A minibinder for an Arenimonas OmpA family protein

The target is an OmpA family protein from Arenimonas sp., or possibly one domain of it: MLLLLSTVPAQALACDSQGGYVQDANLYYELGSSTLTSSGRQTLEMVAAQAKGCEVLVIVSGHVDASELESNPGLSQARIDDVRTQLLAKGFAEDDFIVRDRKFDSPARPTGPGVREPLNRRAGLVFVVF

The starting design is a minibinder of 93 residues: GLKFKSLDDFIEKQPKIKYPKEFKNDKGELKEVEALIKIDLDTGTVNIDVIKGDISEDELELVREAAKSTLNEILEDLGVNLDDFTFKVRKVN

Structure prediction before any mutation:
């Protein structure tokens, strides 16, 4: 009689969620930064873990506040790249991404020109989990 | 490209919304909020039933706004604009 005692780690290809949901989040940044705040990184870890191994569509939008728009014209794209790179490293497939560089076209808080607004310094993240 | 072939395909899968962007607990973490979405193309209506989550009546307007924003983001490549749709949001008791 052969007894096989092994633990099989959770498979990266196995979807642990029930699927059939849309999950979104805002991921925030400090002024002029494309590095997530600690709370933004925690949110990213949580939503990515729930969708690991699932069939997904991932939409990443990049945003800046009005003060960042002219002074740092590539910042909203850099925020997209930061999020997408982290998700790719977690095993999400490159072909599952849609990126949308919104700049200041879709602020969470409308403001006048040059105005600093922490809520506008963000990447928007939407997972469609099948 | 979007994995959905049509708006009908998206509706048929009937996804829920989890963790709407606007809802955070006292620690700044996303609240666990789930809402069922039903899009009625004949009446131009989106029904959103909040089935999970501790949200107030004042927060229901935020659910409507978040769901509209999220759905427009998903459906943009299909040429669908839900701005003219009526959004009905309620808590399911």
């Amino acid at each position: 009689m052969l007894l096989l005692l092994s633990t099989v780690p959770a498979q990266a290809l196995a979807c642990d969620s029930q699927g059939g949901y849309v999950q979104d989040a805002n991921l925030y940044y400090e002024l002029g930064s494309s590095t997530l705040t600690s709370s933004g990184r925690q949110t990213l870890e949580m939503v990515a873990a729930q969708a690991k191994g699932c069939e997904v569509l991932v939409i990443v939008s990049g945003h800046v506040d009005a003060s960042e728009l002219e002074s740092n014209p590539g910042l909203s794209q850099a925020r997209i790249d930061d999020v997408r790179t982290q998700l790719l490293a977690k095993g999400f497939a490159e072909d599952d991404f849609i990126v949308r560089d919104r700049k200041f076209d879709s602020p969470a808080r409308p403001t006048g020109p040059g105005v600093r607004e922490p809520l506008n310094r963000r990447a928007g993240l939407v997972f469609v989990v099948f | 490209g979007l994995k959905f072939k049509s708006l009908d395909d998206f509706i048929e899968k009937q996804p829920k919304i989890k963790y709407p962007k606007e809802f955070k607990n006292d620690k700044g973490e996303l609240k666990e909020v789930e809402a069922l979405i039903k899009i009625d193309l004949d009446t131009g209506t989106v029904n959103i039933d909040v089935i999970k989550g501790d949200i107030s009546e004042d927060e229901l307007e935020l659910v409507r706004e978040a769901a509209k924003s999220t759905l427009n983001e998903i459906l943009e490549d299909l040429g669908v604009n839900l701005d003219d749709f009526t959004f009905k949001v309620r808590k399911v008791n």

Every structure and outcome here comes from comparing computer predictions, and none is measured.

The site lies mostly on the target's strands. Binder K16 and K18 form backbone hydrogen bonds with target V22. From the binder's second helix, I74 rests on target V22, V126 and V128, while E73, E76 and D77 face the target's arginines R100 and R102. In the binder's opening loop, K3 and F4 lie against target F130. This design is our first running best, and a variant's substitutions are kept only if it improves on the running best.

For binding to the target, is the K3L, K16Q, I17E variant an upgrade or a downgrade? A predicted downgrade. Binder L3 rests on target L57 but gives up the lysine's salt bridge to D96 and contact with F130. The binder shifts, Q16 meets target G19 instead of bonding to V22, and E17 finds no lasting partner. The lost polar bonds may outweigh the new packing.

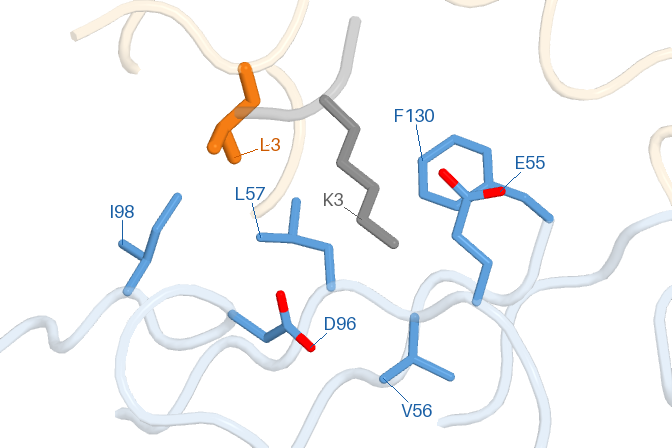
K3L near target L57, D96 and F130, with the old side chain gray, the new one orange and target residues blue. Only one of the repeated predictions is pictured each time, with dashes for its possible hydrogen bonds; only those that persist from model to model count as bonds in the text.

Following L2Y, K3M and K21E, how does the binder compare with the running best? It is predicted to bind far worse. It cannot be placed reliably, so we have only the old contacts to reason from. Methionine cannot replace the salt bridge from binder K3 to target D96, and tyrosine adds bulk where L2 grazed target L57 and I98.

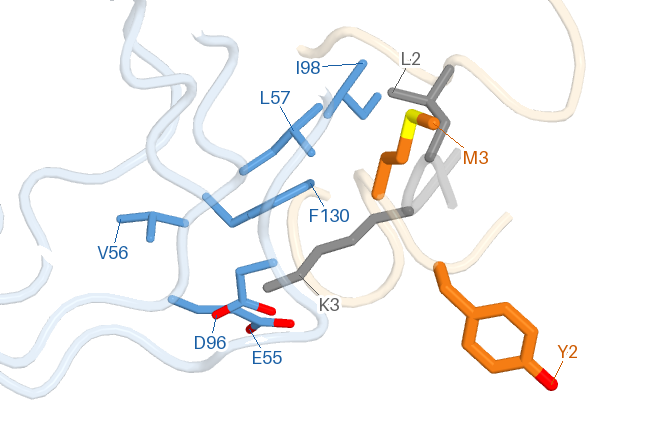
K3M and L2Y near target L57, D96, I98 and F130.

Do L2I and E76R reduce the binder's affinity for the target? Yes, predicted affinity falls sharply, and no dependable pose emerges. On the second helix, binder E76 paired with target R100 and R102. An arginine there would probably repel both, although the milder loop substitution may contribute.

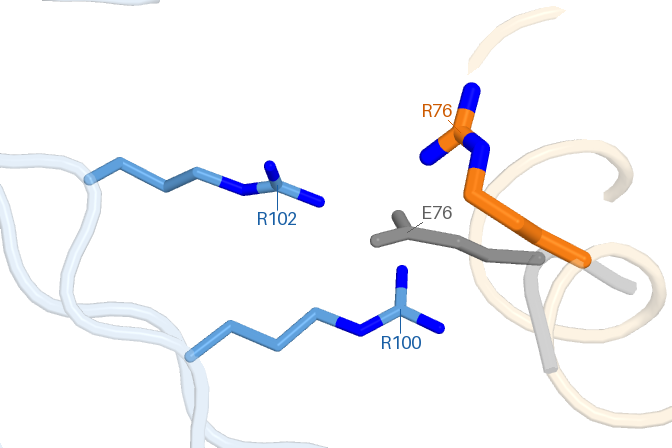
E76R beside target R100 and R102.

Do K18V and L30N make this a weaker binder? Yes, weaker in the prediction. In the binder's first strand, K18 lay against target Y21 and bonded to V22, whereas valine only skims the surface. N30, in the second strand, just reaches target Q23. The binder moves, and its helix loses a hydrogen bond to target D24 and packing against V22.

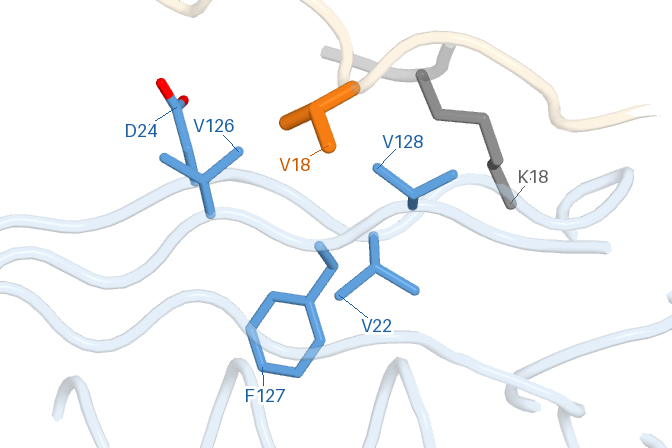
K18V near target V22, D24 and F127, with the old binder laid onto the new pose.

Is the P15I, E73Q variant an upgrade or a downgrade for binding? A computed downgrade. Binder loop position 15 makes only glancing contact either way. On the helix, Q73 keeps the backbone hydrogen bond to target R100 but loses the salt bridges to R100 and R102 and the packing against I59, which suggests that the negative charge matters.

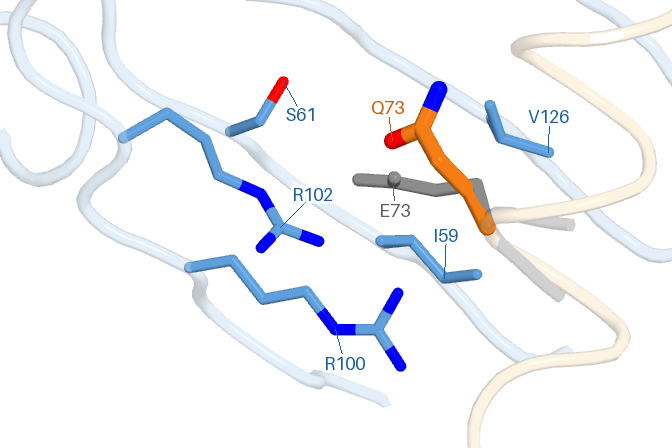
E73Q among target I59, R100 and R102.

Following I17P and K18Y, how does the binder compare with the running best? It is expected to bind worse. The pose moves, and binder Y18 keeps the backbone bond to target V22 but loses the lysine's contact with Y21. P17 makes little contact, and because proline lacks a backbone NH, it may suit this strand poorly.

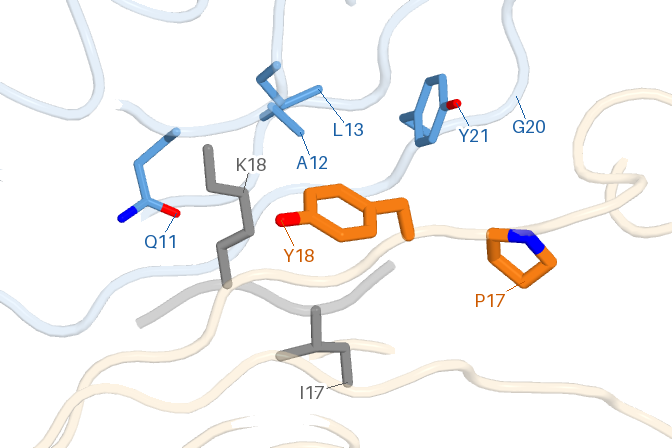
K18Y and I17P near target G20 and Y21, with the old binder laid onto the new pose.

Do Y19L, E22D and D77S reduce affinity for the target? Yes, modelled affinity drops greatly, leaving the binder's placement uncertain. In the binder's first strand, Y19 only brushed target Q23 and D24, and E22 brushed N26. The helix's D77 had a salt bridge to target R100 that serine cannot make, a plausible cause that this variant does not isolate.

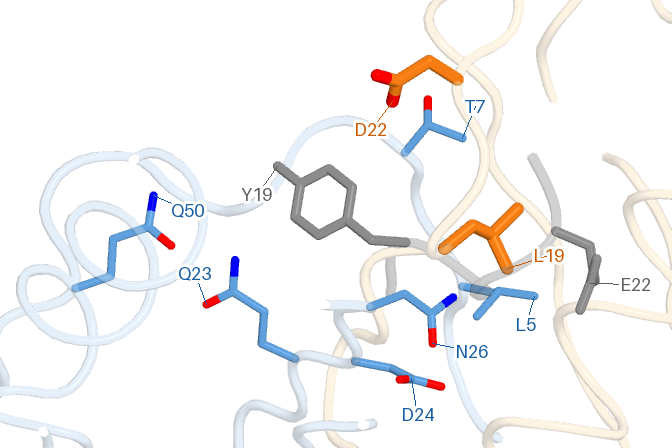
Y19L and E22D near target Q23, D24 and N26.

Do P15V, K16L and E76P make this a weaker binder? Yes, far weaker by prediction, with no trustworthy pose. Proline removes the charge that binder E76 offered target R100 and R102, and it may distort the helix. The loop substitutions could also disturb the backbone bond from position 16 to target V22.

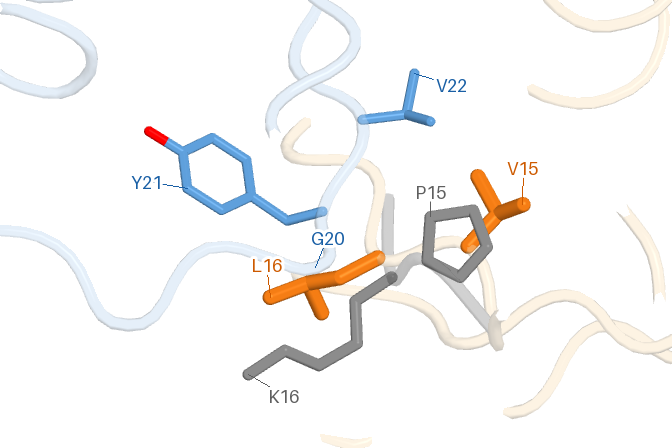
K16L and P15V near target G20, Y21 and V22, with the variant laid onto the earlier pose.

For binding, is the Q14N, Y19W variant an upgrade or a downgrade? A large predicted upgrade, and it becomes the running best. Both old residues hardly reached the target. Now binder N14, in a loop, sits against target G20 and hydrogen bonds to its backbone, while W19 lies on target V22 and D24 and hydrogen bonds to D24. As the binder resettles, K18 adds a backbone bond to target G20, P20 meets target Y21, and K21 forms a salt bridge with target D24. The shorter amide and broader ring may together seat the strand more closely.

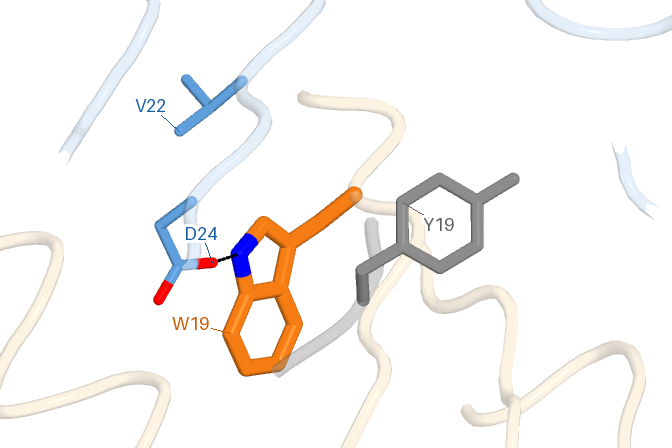
Y19W beside target V22 and D24, with the old binder laid onto the new pose.

Following K21L and E76D, how does the binder compare with this running best? It is predicted to bind far worse, and its position is unresolved. Leucine cannot keep the salt bridge from binder K21 to target D24. D76 retains the helix's charge, but may be too short to reach target R100 and R102 well.

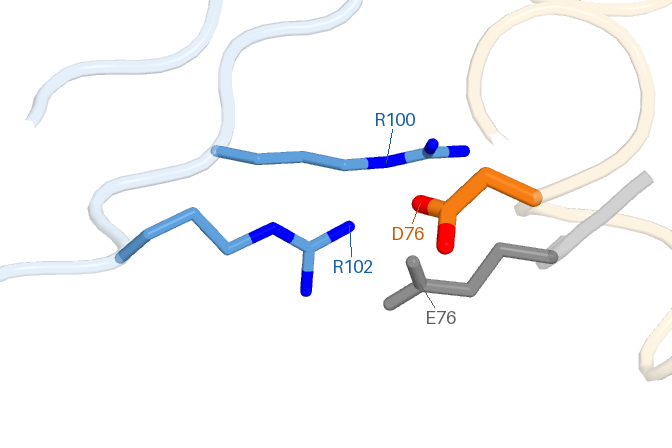
E76D beside target R100 and R102, with the variant laid onto the earlier pose.

Do N14Q, K18R and E32Q reduce the binder's affinity? Yes, computed affinity falls steeply. Binder position 14 leaves target G20 for F130, and position 18 trades backbone bonds with target G20 and V22 for one with V129 and a salt bridge to D16. Previously unengaged position 32 meets target Y21, while binder I17 and W19 come off V22. The new contacts apparently fail to repay the lost strand pairing.

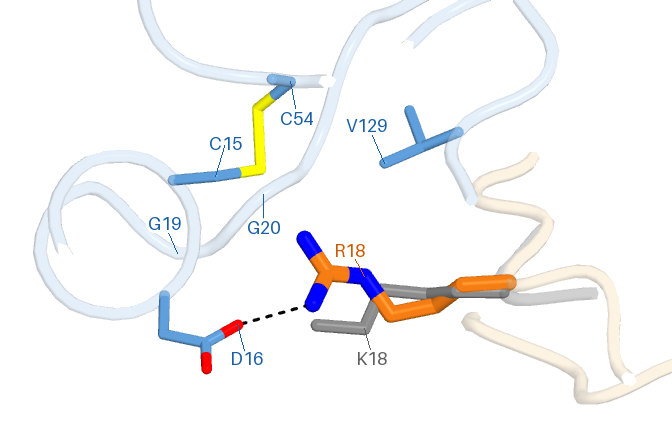
K18R near target D16, G20 and V129, with the old binder laid onto the new pose.

Do K18Y and E32Q make this a weaker binder? Yes, much weaker as modelled. Binder Y18 leans on target G20 and V129 without the lysine's backbone bonds, Q32 again meets target Y21, and I17 and W19 again leave target V22. Keeping binder N14 is therefore not enough to hold the pose.

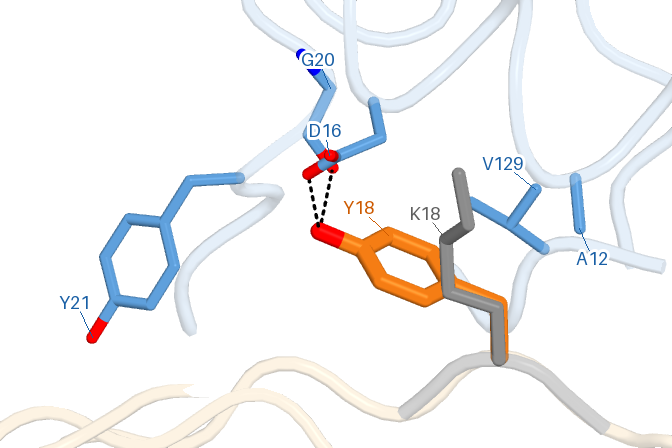
K18Y near target G20, Y21 and V129, with the old binder laid onto the new pose.

Is the G1A, E32D variant an upgrade or a downgrade for binding? A large predicted downgrade. Neither the binder's first residue nor position 32 in its second strand holds a lasting contact, before or after. Yet the pose changes, binder K18 loses its bond to target G20, and W19 loses its packing on target V22 and bond to D24. The contacts do not explain why.

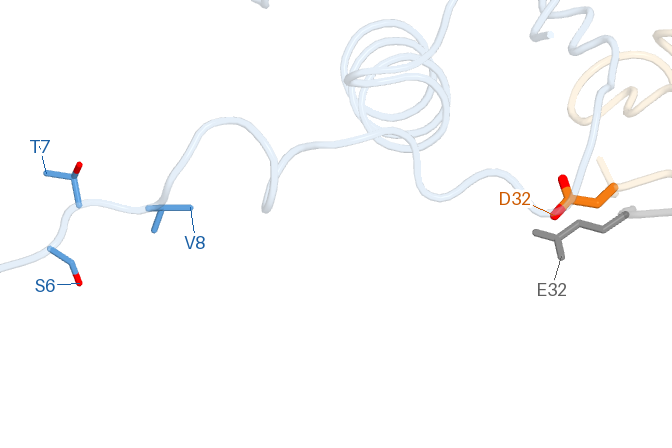
E32D with target S6, T7 and V8.

Following K21N and E34Q, how does the binder compare with the running best? It is expected to bind far worse, with no convincing pose. Binder E34, in the second strand, only grazed target Q11, so the likelier cost is that neutral N21 cannot form the salt bridge to target D24.

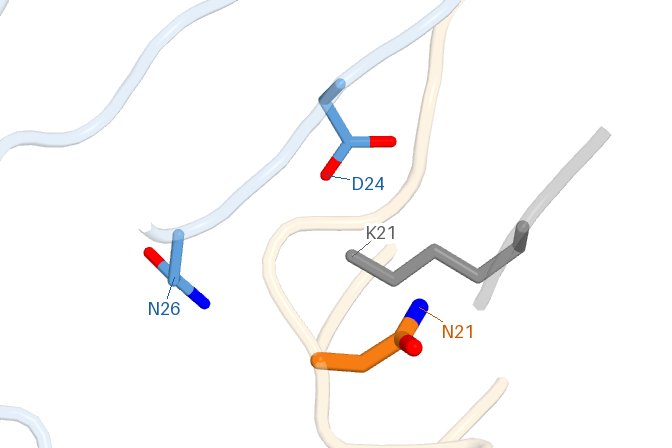
K21N near target D24 and N26, with the variant laid onto the earlier pose.

Do F4W, I17H and E73T reduce affinity for the target? Yes, predicted affinity is much lower. Binder W4 reaches target L57 and V128 as well as F130, and H17 stays on target V22. However, T73 loses the salt bridges to target R100 and R102 while keeping its other contacts, and in the altered pose W19 no longer bonds to target D24. Extra packing seems not to cover these losses.

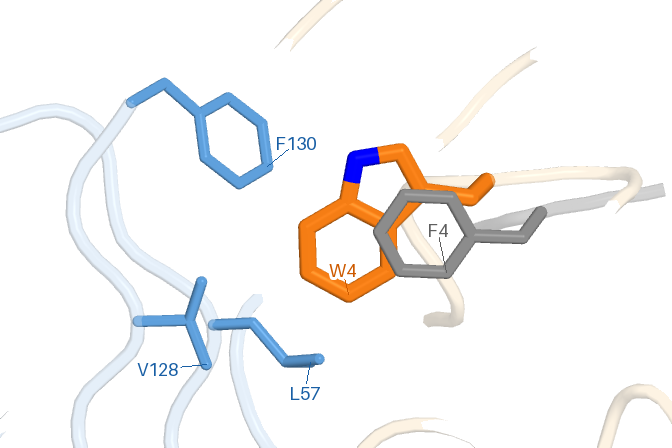
F4W against target L57, V128 and F130.

Do K3L and E76Q make this a weaker binder? Yes, far weaker in the prediction. Binder L3 keeps target F130 but loses L57 and the salt bridge to D96. Q76 still lies along target R100, but offers a hydrogen bond to R102 in place of its salt bridges. Binder G1 gains a backbone bond with target D95, apparently too little to replace the charge pairs.

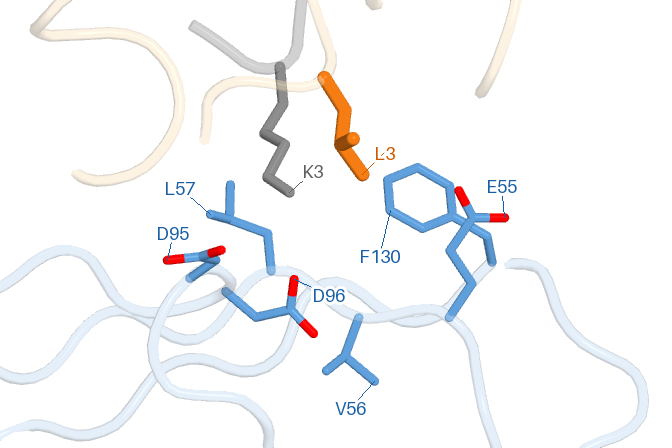
K3L near target L57, D95, D96 and F130.

For binding, is the G1R, P20N, K24H variant an upgrade or a downgrade? A predicted upgrade, and it becomes the running best. Where binder P20 rested on target Y21, N20 forms backbone bonds with target V22 and D24, and both touches and hydrogen bonds to Q23. Replacing proline frees a backbone NH, which plausibly extends the strand pairing. Binder H24 newly reaches target L119, R1 stays unengaged, and W19 gives up its hydrogen bond to target D24. No substitution can take sole credit.

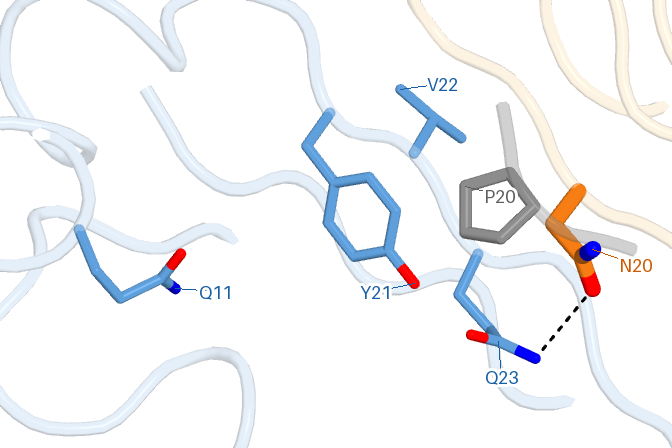
P20N beside target Y21, V22 and Q23.

Following N20A and H24F, how does the binder compare with this running best? It is predicted to bind far worse. The binder shifts, A20 keeps none of the asparagine's contacts, position 24 moves from target L119 to M1, and F4 leaves target V128. Alanine also has a backbone NH, so the asparagine side chain may matter, or the phenylalanine may draw the strand away.

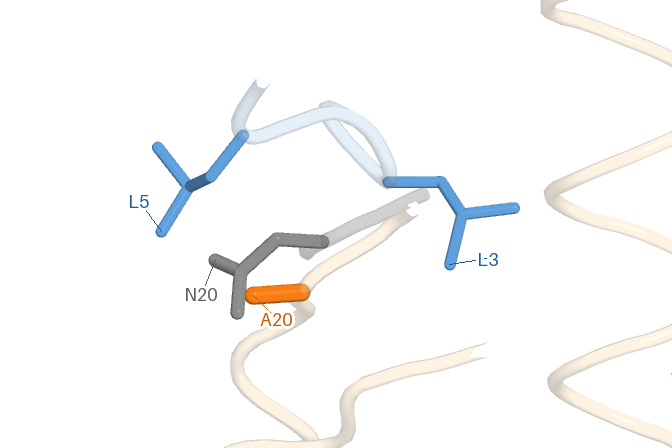
N20A near target L3 and L5, with the old binder laid onto the new pose.

The best design overall carries G1R, Q14N, Y19W, P20N and K24H, and is predicted with a confident pose to bind far better than the start: RLKFKSLDDFIEKNPKIKWNKEFHNDKGELKEVEALIKIDLDTGTVNIDVIKGDISEDELELVREAAKSTLNEILEDLGVNLDDFTFKVRKVN

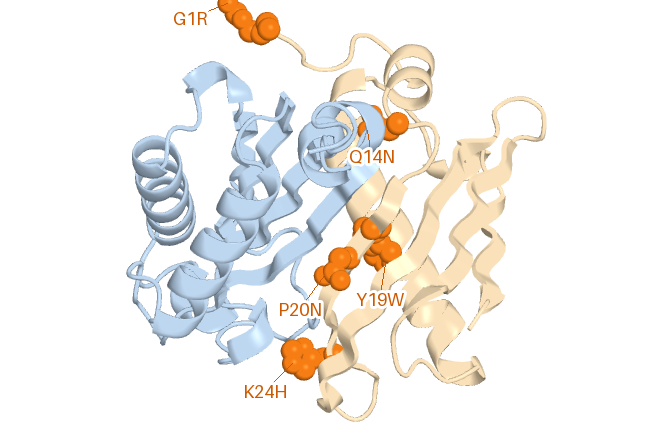
The final complex, with the target pale blue, the binder pale orange and the side chains that differ from the start as orange spheres.

So what does this target want from a binder? The predictions favor a strand that pairs with the backbone of target G20, V22 and D24, here through binder K18 and N20. Around them they favor a short amide at binder position 14, a broad aromatic ring at 19 over target V22, and a positive charge at 21 facing target D24. In the best design, binder F4 and I74 cover the target's hydrophobic patch of L57, I59, V126, V128 and F130, though I74 is never varied.

They also favor matched charges: lysine at binder position 3 for target D96, and glutamates at 73 and 76 with aspartate at 77 for the target's arginines. Since substitutions always come in groups, each preference is an inference. On that footing, the predictions argue against neutralizing or reversing these charges, shortening binder E76, putting proline in the pairing strand or the helix, and replacing binder K18 or E32, where every variant tried moves the pose and fares worse.